Engineer: The target is the toxin YoeB from Balneolaceae.

Target sequence: MALNVLWTQSAQTDRIRLYRFWNKKTGDKDYSRTIHQLIEDKLFQTRLFPDCGLETERKDVRYHLIEKQYKLFYSVRNESIIILRLSGTWND

Starting binder: DDDRDVTFTVEGPVGDDDNLIIVADASNGFEYITTVLDIDGNTVTVRLTPVDTDPEGPSYDDLTGEVEFTVTAYDEDYEELFSEEVEIDLDDYN

Predicted complex (target, then binder):
């Protein structure tokens, strides 16, 4: 069975801020929708292969790189993928 | 078995529009992560999941007793509509 994905509220806030930033900077939603789709693609892989992300110093925390500059941090708990943070070079 | 679900009310119209994006974030965030489970009218249900999750985080000593939630509503364009703070005493919850 594929695991469920749960977004923490911190991660949801991170995502909202990232999408709003690009929407305002570009004047449209095209790039934020691209980032959204890239995140969803990574999460689809992670639901099937929970250990596919890059390791951190915390052995229960992994991340994906999105657009080579955003880190999508997650952990696996109780049959769920828990999205912990979405950070960029300016947030990290 | 360690998760805690808390239900609290807010003054803002969090349940008025299914298209609103509601974020209910705990200010201390270090011992629990928060997940919004349900919104019904002005009532928000949040699950606190006790994971050791902040890769850059410090101490966990603020998760006993009281947790302060910041509840923020965004529209579909990610603009903030309102925000309010709610303090919950975990000792009063099941």
């Amino acid at each position: 069975m594929a695991l469920n994905v749960l977004w923490t509220q911190s991660a949801q806030t991170d995502r909202i801020r990232l999408y709003r930033f690009w929407n305002k900077k570009t004047g449209d939603k095209d790039y934020s929708r691209t980032i959204h789709q890239l995140i969803e693609d990574k999460l689809f892989q992670t639901r099937l292969f929970p250990d596919c992300g890059l390791e951190t110093e915390r052995k229960d925390v992994r991340y994906h790189l999105i657009e080579k500059q955003y880190k999508l941090f997650y952990s696996v708990r109780n049959e769920s993928i828990i999205i912990l943070r979405l950070s960029g070079t300016w947030n990290d | 078995d360690d998760d805690r679900d808390v239900t609290f009310t807010v003054e803002g119209p969090v349940g008025d529009d299914d298209n609103l994006i509601i974020v209910a974030d705990a200010s201390n965030g270090f011992e629990y992560i928060t997940t919004v489970l349900d919104i019904d009218g002005n009532t928000v249900t949040v699950r606190l999941t006790p994971v050791d999750t902040d890769p850059e985080g410090p101490s966990y000593d603020d998760l006993t007793g009281e947790v302060e939630f910041t509840v923020t509503a965004y529209d579909e364009d990610y603009e903030e509509l309102f925000s309010e703070e709610v303090e919950i005493d975990l000792d009063d919850y099941n």

Analyst: Every structure and effect here comes from a computed model of the interface, not from measurement.

Engineer: The first mutant pairs D25N with Y74D. The binder's loop residue D25 touches target Q9 and hydrogen-bonds to S10, while its strand residue Y74 rests against target I16.

Analyst: It ranks worse than the start and has no reliable pose. Aspartate is a poor partner for isoleucine, but losing the charge at 25 could also matter.

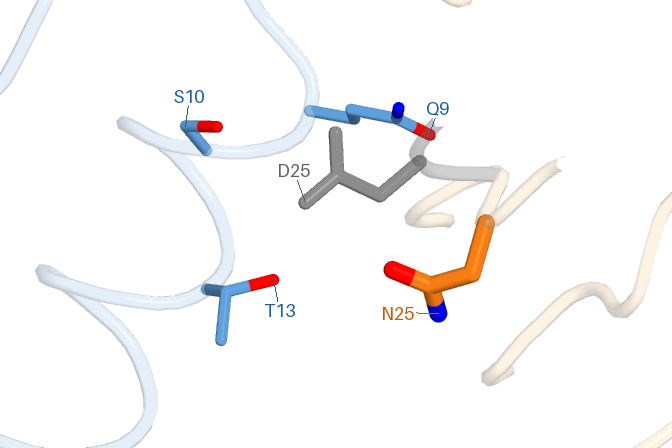
D25N near target Q9, S10 and T13, with the old side chain gray, the new one orange and target residues blue. Dashes in these pictures mark polar contacts in a single prediction; the discussion ignores those that don't recur across predictions.

Engineer: What about E79L alone? That loop glutamate forms a salt bridge with K24 on the target's helix.

Analyst: It is expected to hurt, and the binder's placement becomes uncertain. Leucine cannot pair with lysine's charge, which is the likely cost.

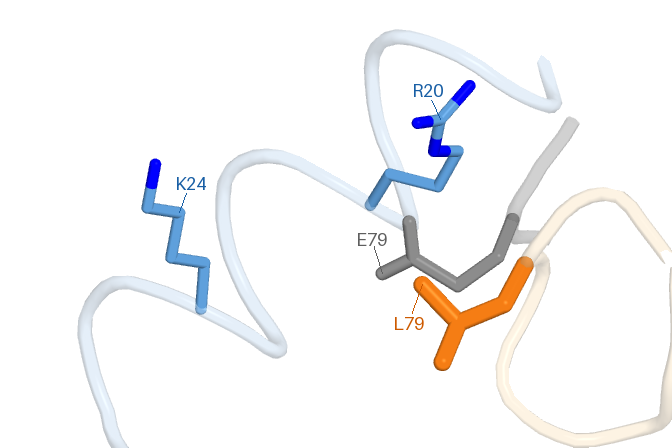
E79L beside target R20 and K24.

Engineer: Next are I33L and Y78W. Binder I33, on a strand, meets target T8, I82 and L84. Loop residue Y78 lies against target I16, Y19 and R20, and its backbone hydrogen-bonds to R20.

Analyst: This scores below the start, with no dependable pose. Both substitutions stay hydrophobic, so shape may matter at either site.

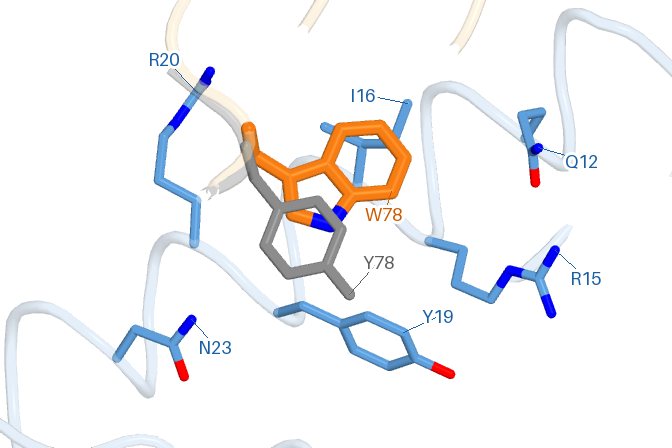
Y78W overlaid on the earlier pose, near target I16, Y19 and R20.

Engineer: And E79M, again replacing the partner of target K24?

Analyst: It ranks worse, and the model cannot settle on a placement. Methionine is flexible but uncharged, so both single substitutions point to a need for the acid.

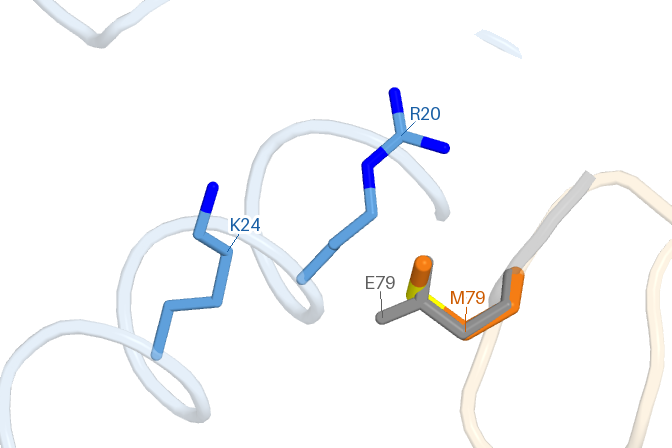
E79M beside target R20 and K24.

Engineer: How about T53E, E56D and Y74L? Binder T53 touches target L84 from a loop, E56 has no lasting contact, and Y74 covers target I16.

Analyst: Together they are expected to reduce affinity. Without a trustworthy pose, I can only suggest that a charge near L84 or a smaller cover for I16 is unfavorable.

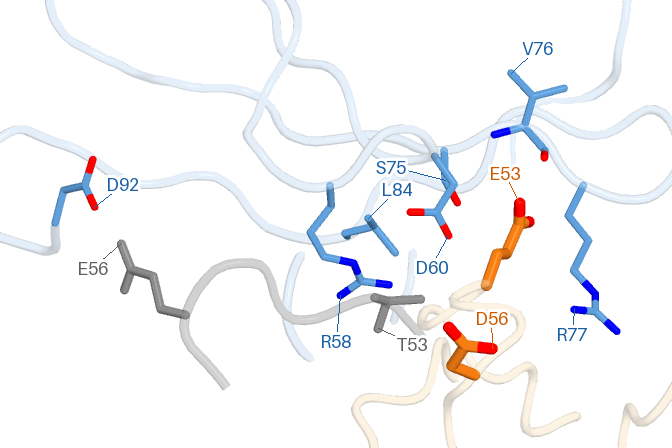
T53E and E56D overlaid on the earlier pose, near target R58, R77 and L84.

Engineer: I33M and Y78V revisit the binder residues facing target I82 and L84, and I16 and Y19.

Analyst: The mutant scores below the start, and its pose is unresolved. Isoleucine and tyrosine may fit these surfaces particularly well, but they change together both times, so either could account for the losses.

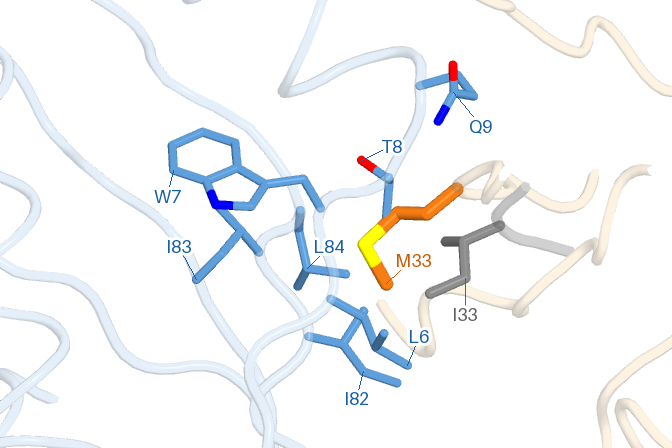
I33M overlaid on the earlier pose, near target L6, T8, I82 and L84.

Engineer: Take A24P, Y74Q and E76F. The backbone of binder A24 hydrogen-bonds to target Q9, Y74 contacts target I16, and E76 grazes target K29.

Analyst: They are expected to hurt, and no clear pose emerges. Proline lacks a backbone NH and can distort a strand, though losing the ring at 74 or the acid at 76 is also a plausible cause.

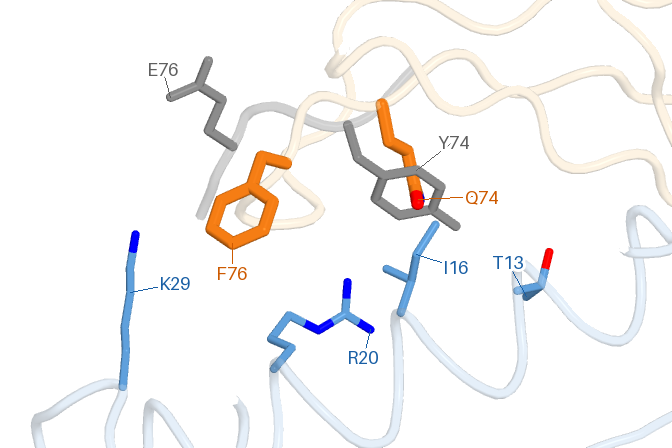
E76F and Y74Q overlaid on the earlier pose, near target I16, R20 and K29.

Engineer: What do A24T and F30Y do? Binder A24 has that backbone bond to target Q9, and loop residue F30 makes no steady contact.

Analyst: This mutant ranks far better and becomes the running best. T24 only brushes Q9, and Y30 has no stable contact either. The pose shifts: binder D52 and E76 gain backbone hydrogen bonds to target R77 and K29, respectively, while V23 and T34 lose their contacts with Q9. Threonine favors strands and might steady the fold, but the contacts don't explain so large a gain.

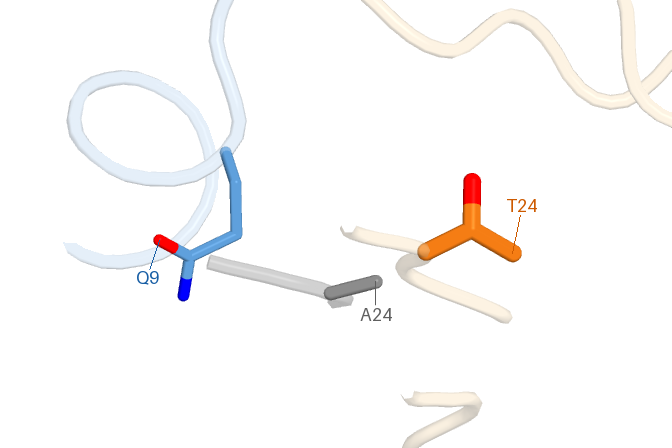
A24T beside target Q9.

Engineer: On that background, consider Y74R and E79F. Binder Y74 still meets target I16, and E79 now bridges to both R20 and K24.

Analyst: It scores below the running best. The binder sits differently, with R74 against target L6 and F79 against target N78. Trading an acid for a ring and adding a positive charge probably suits the basic helix poorly.

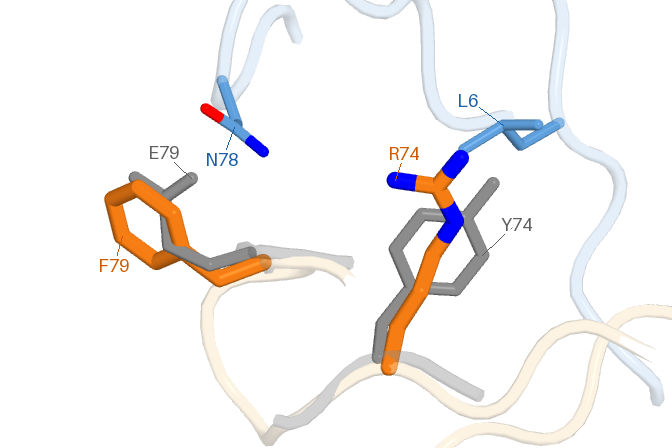
Y74R and F79 from E79F near target L6 and N78, with the old binder overlaid on the new pose.

Engineer: And Y60F with D77E? Both are in binder loops, where Y60 has no regular contact and D77 forms a salt bridge with target K29.

Analyst: The pair ranks worse. F60 stays uninvolved, while the longer E77 reaches target K29 and R33. Other contacts appear, including binder Y32's backbone bond to target Q9, but E79's bridge to K24 disappears, along with the D25 contact with Q9 and E76's bond to K29. Those losses may outweigh the gains.

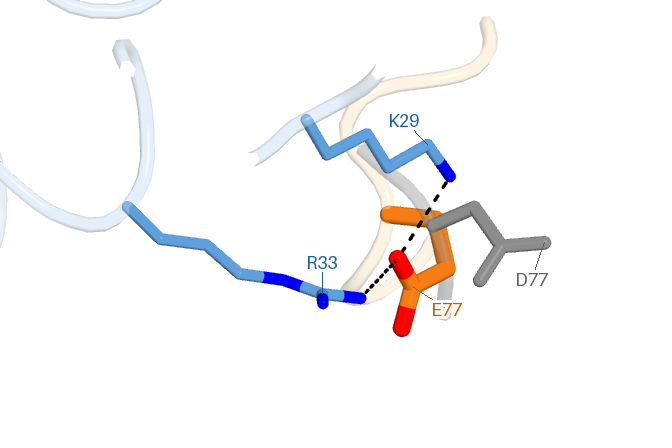
D77E near target K29 and R33, with the old binder overlaid on the new pose.

Engineer: Next come V23L, E31D and D52Q. On the binder's strands, V23 touches target Q12 and E31 has no steady partner. Loop residue D52 makes a backbone hydrogen bond to target R77.

Analyst: The combination is expected to reduce affinity. In a shifted pose, L23 makes a backbone bond to target Q9 and D31 hydrogen-bonds to S10, but Q52 scarcely reaches R77. That weakened contact could be the cost.

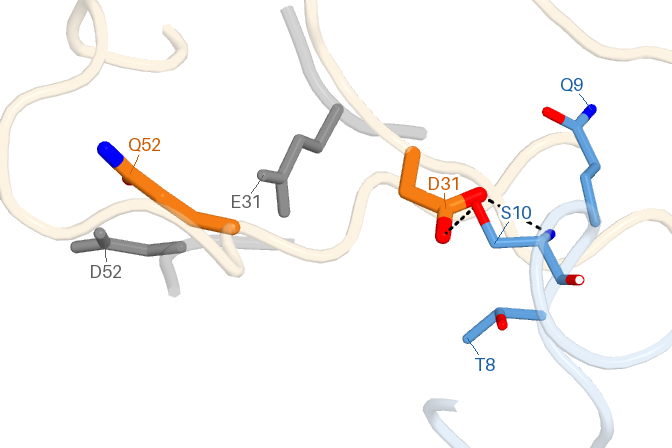
E31D and D52Q, with target T8, Q9 and S10 drawn and the old binder overlaid on the new pose.

Engineer: What about just V23L and E31D, replacing the same Q12 contact and unpartnered glutamate?

Analyst: That ranks better and is the new running best, so D52Q is the liability in the previous mutant. L23's backbone bonds to target Q9, and D31 hydrogen-bonds to T8 and S10, including the S10 backbone. Binder L20 and I22 also settle against target I16, although the D25 contact with Q9 and E76's bond to K29 go. The short aspartate seems well placed to cap the start of the target's helix, but neither substitution appears without the other.

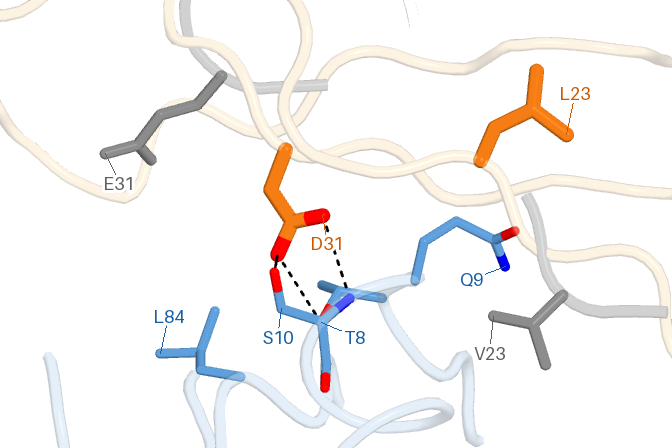
E31D and V23L near target T8, Q9, S10 and L84, with the old binder overlaid on the new pose.

Engineer: Now T34V alone. In the running best, this binder strand threonine touches target Q9 and hydrogen-bonds to it.

Analyst: It is expected to enhance affinity and is carried forward. V34 keeps the contact without the hydrogen bond, and binder D31 gains a bond to the Q9 backbone. Valine is similar in shape to threonine, so fit probably matters more here than the hydroxyl.

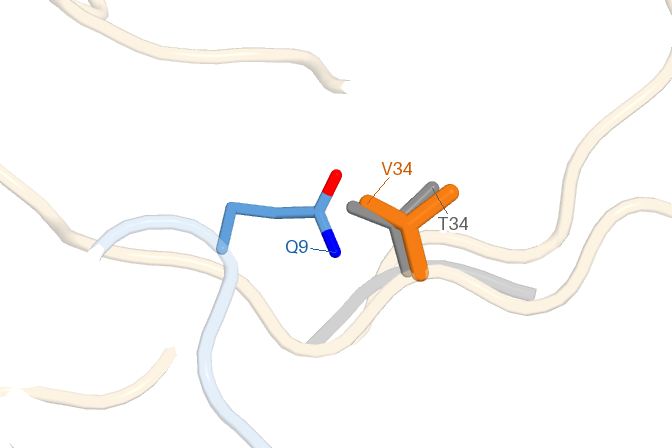
T34V beside target Q9.

Engineer: How do G15A, Y30F and D52Q fare? Binder loop residues G15 and Y30 have no persistent contacts, and D52 has its backbone bond to target R77.

Analyst: They score above the running best and replace it. A15 and F30 remain unengaged, and this time Q52 keeps the R77 bond. Binder E79 loses target R20, and D31 loses the Q9 backbone, so the contacts don't account for the gain. D52Q's effect evidently depends on its context.

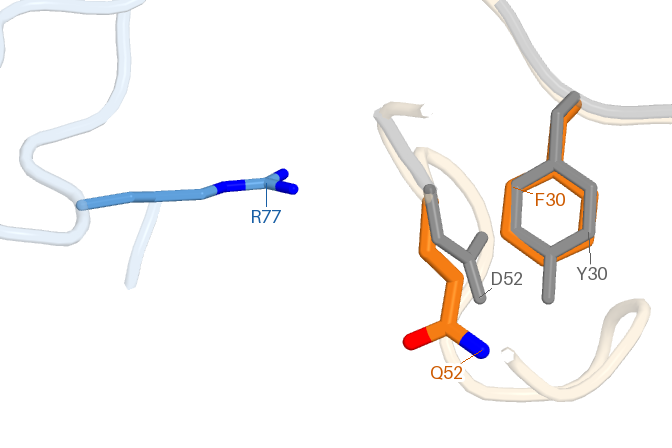
D52Q and Y30F, with target R77 drawn.

Engineer: Then L20K, V51A and D77F. On the binder's strands, L20 leans on target I16 and V51 on T8, while loop residue D77 pairs with target K29.

Analyst: This ranks far worse. K20 hardly meets I16, though A51 still touches T8. F77 lies against K29 and makes a backbone bond to target N23, but the salt bridge is gone. Binder D31 also loses T8, and I22 loses Q9. Weaker hydrophobic contact and the missing charge pair may both contribute.

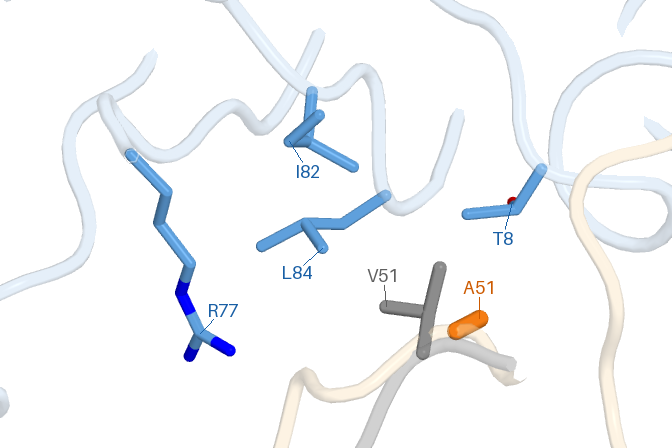
V51A near target T8, R77, I82 and L84.

Engineer: What of Y32D, V34A and E79G? Binder Y32 hydrogen-bonds to target Q9 backbone to backbone, V34 sits against Q9, and E79 pairs with target K24.

Analyst: They are expected to hurt greatly, and no credible pose remains. Aspartate and alanine may destabilize the strand beside Q9, while glycine removes the acid at 79.

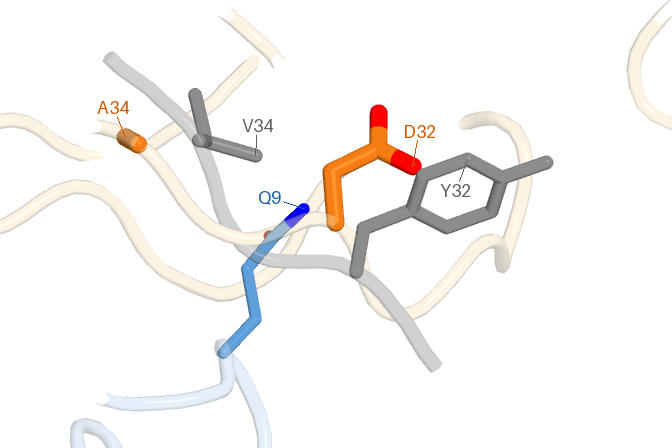
Y32D and V34A beside target Q9.

Engineer: Which design is best overall?

Analyst: The one carrying G15A, V23L, A24T, E31D, T34V and D52Q, with position 30 back to phenylalanine. It ranks far better than the start, and its predicted interface is confident.

Final binder: DDDRDVTFTVEGPVADDDNLIILTDASNGFDYIVTVLDIDGNTVTVRLTPVQTDPEGPSYDDLTGEVEFTVTAYDEDYEELFSEEVEIDLDDYN

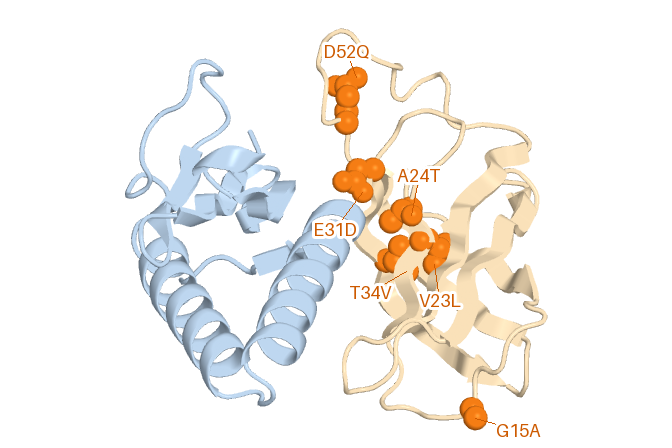
The final complex, with the target pale blue, the binder pale orange and side chains that differ from the start as orange spheres.

Engineer: So what does this target want from a binder?

Analyst: The predictions favor strands fitted closely around target Q9, with backbone bonds from binder L23 and Y32, contact from T24 and V34, and a short acid at 31 for target T8 and S10. They favor hydrophobic side chains at binder 20, 22, 74 and 78 over target I16, and isoleucine at 33 against target L6, T8 and I82. Binder 52 and 53 offer backbone bonds to target R77 and R58, while D77 and E79 supply acids for target K29 and K24.

The clearest thing to avoid is losing the acid at 79. Polar or charged replacements facing I16, reshaping 33 and 78, and weakening the strands near Q9 also look unfavorable, though that evidence comes from combined substitutions.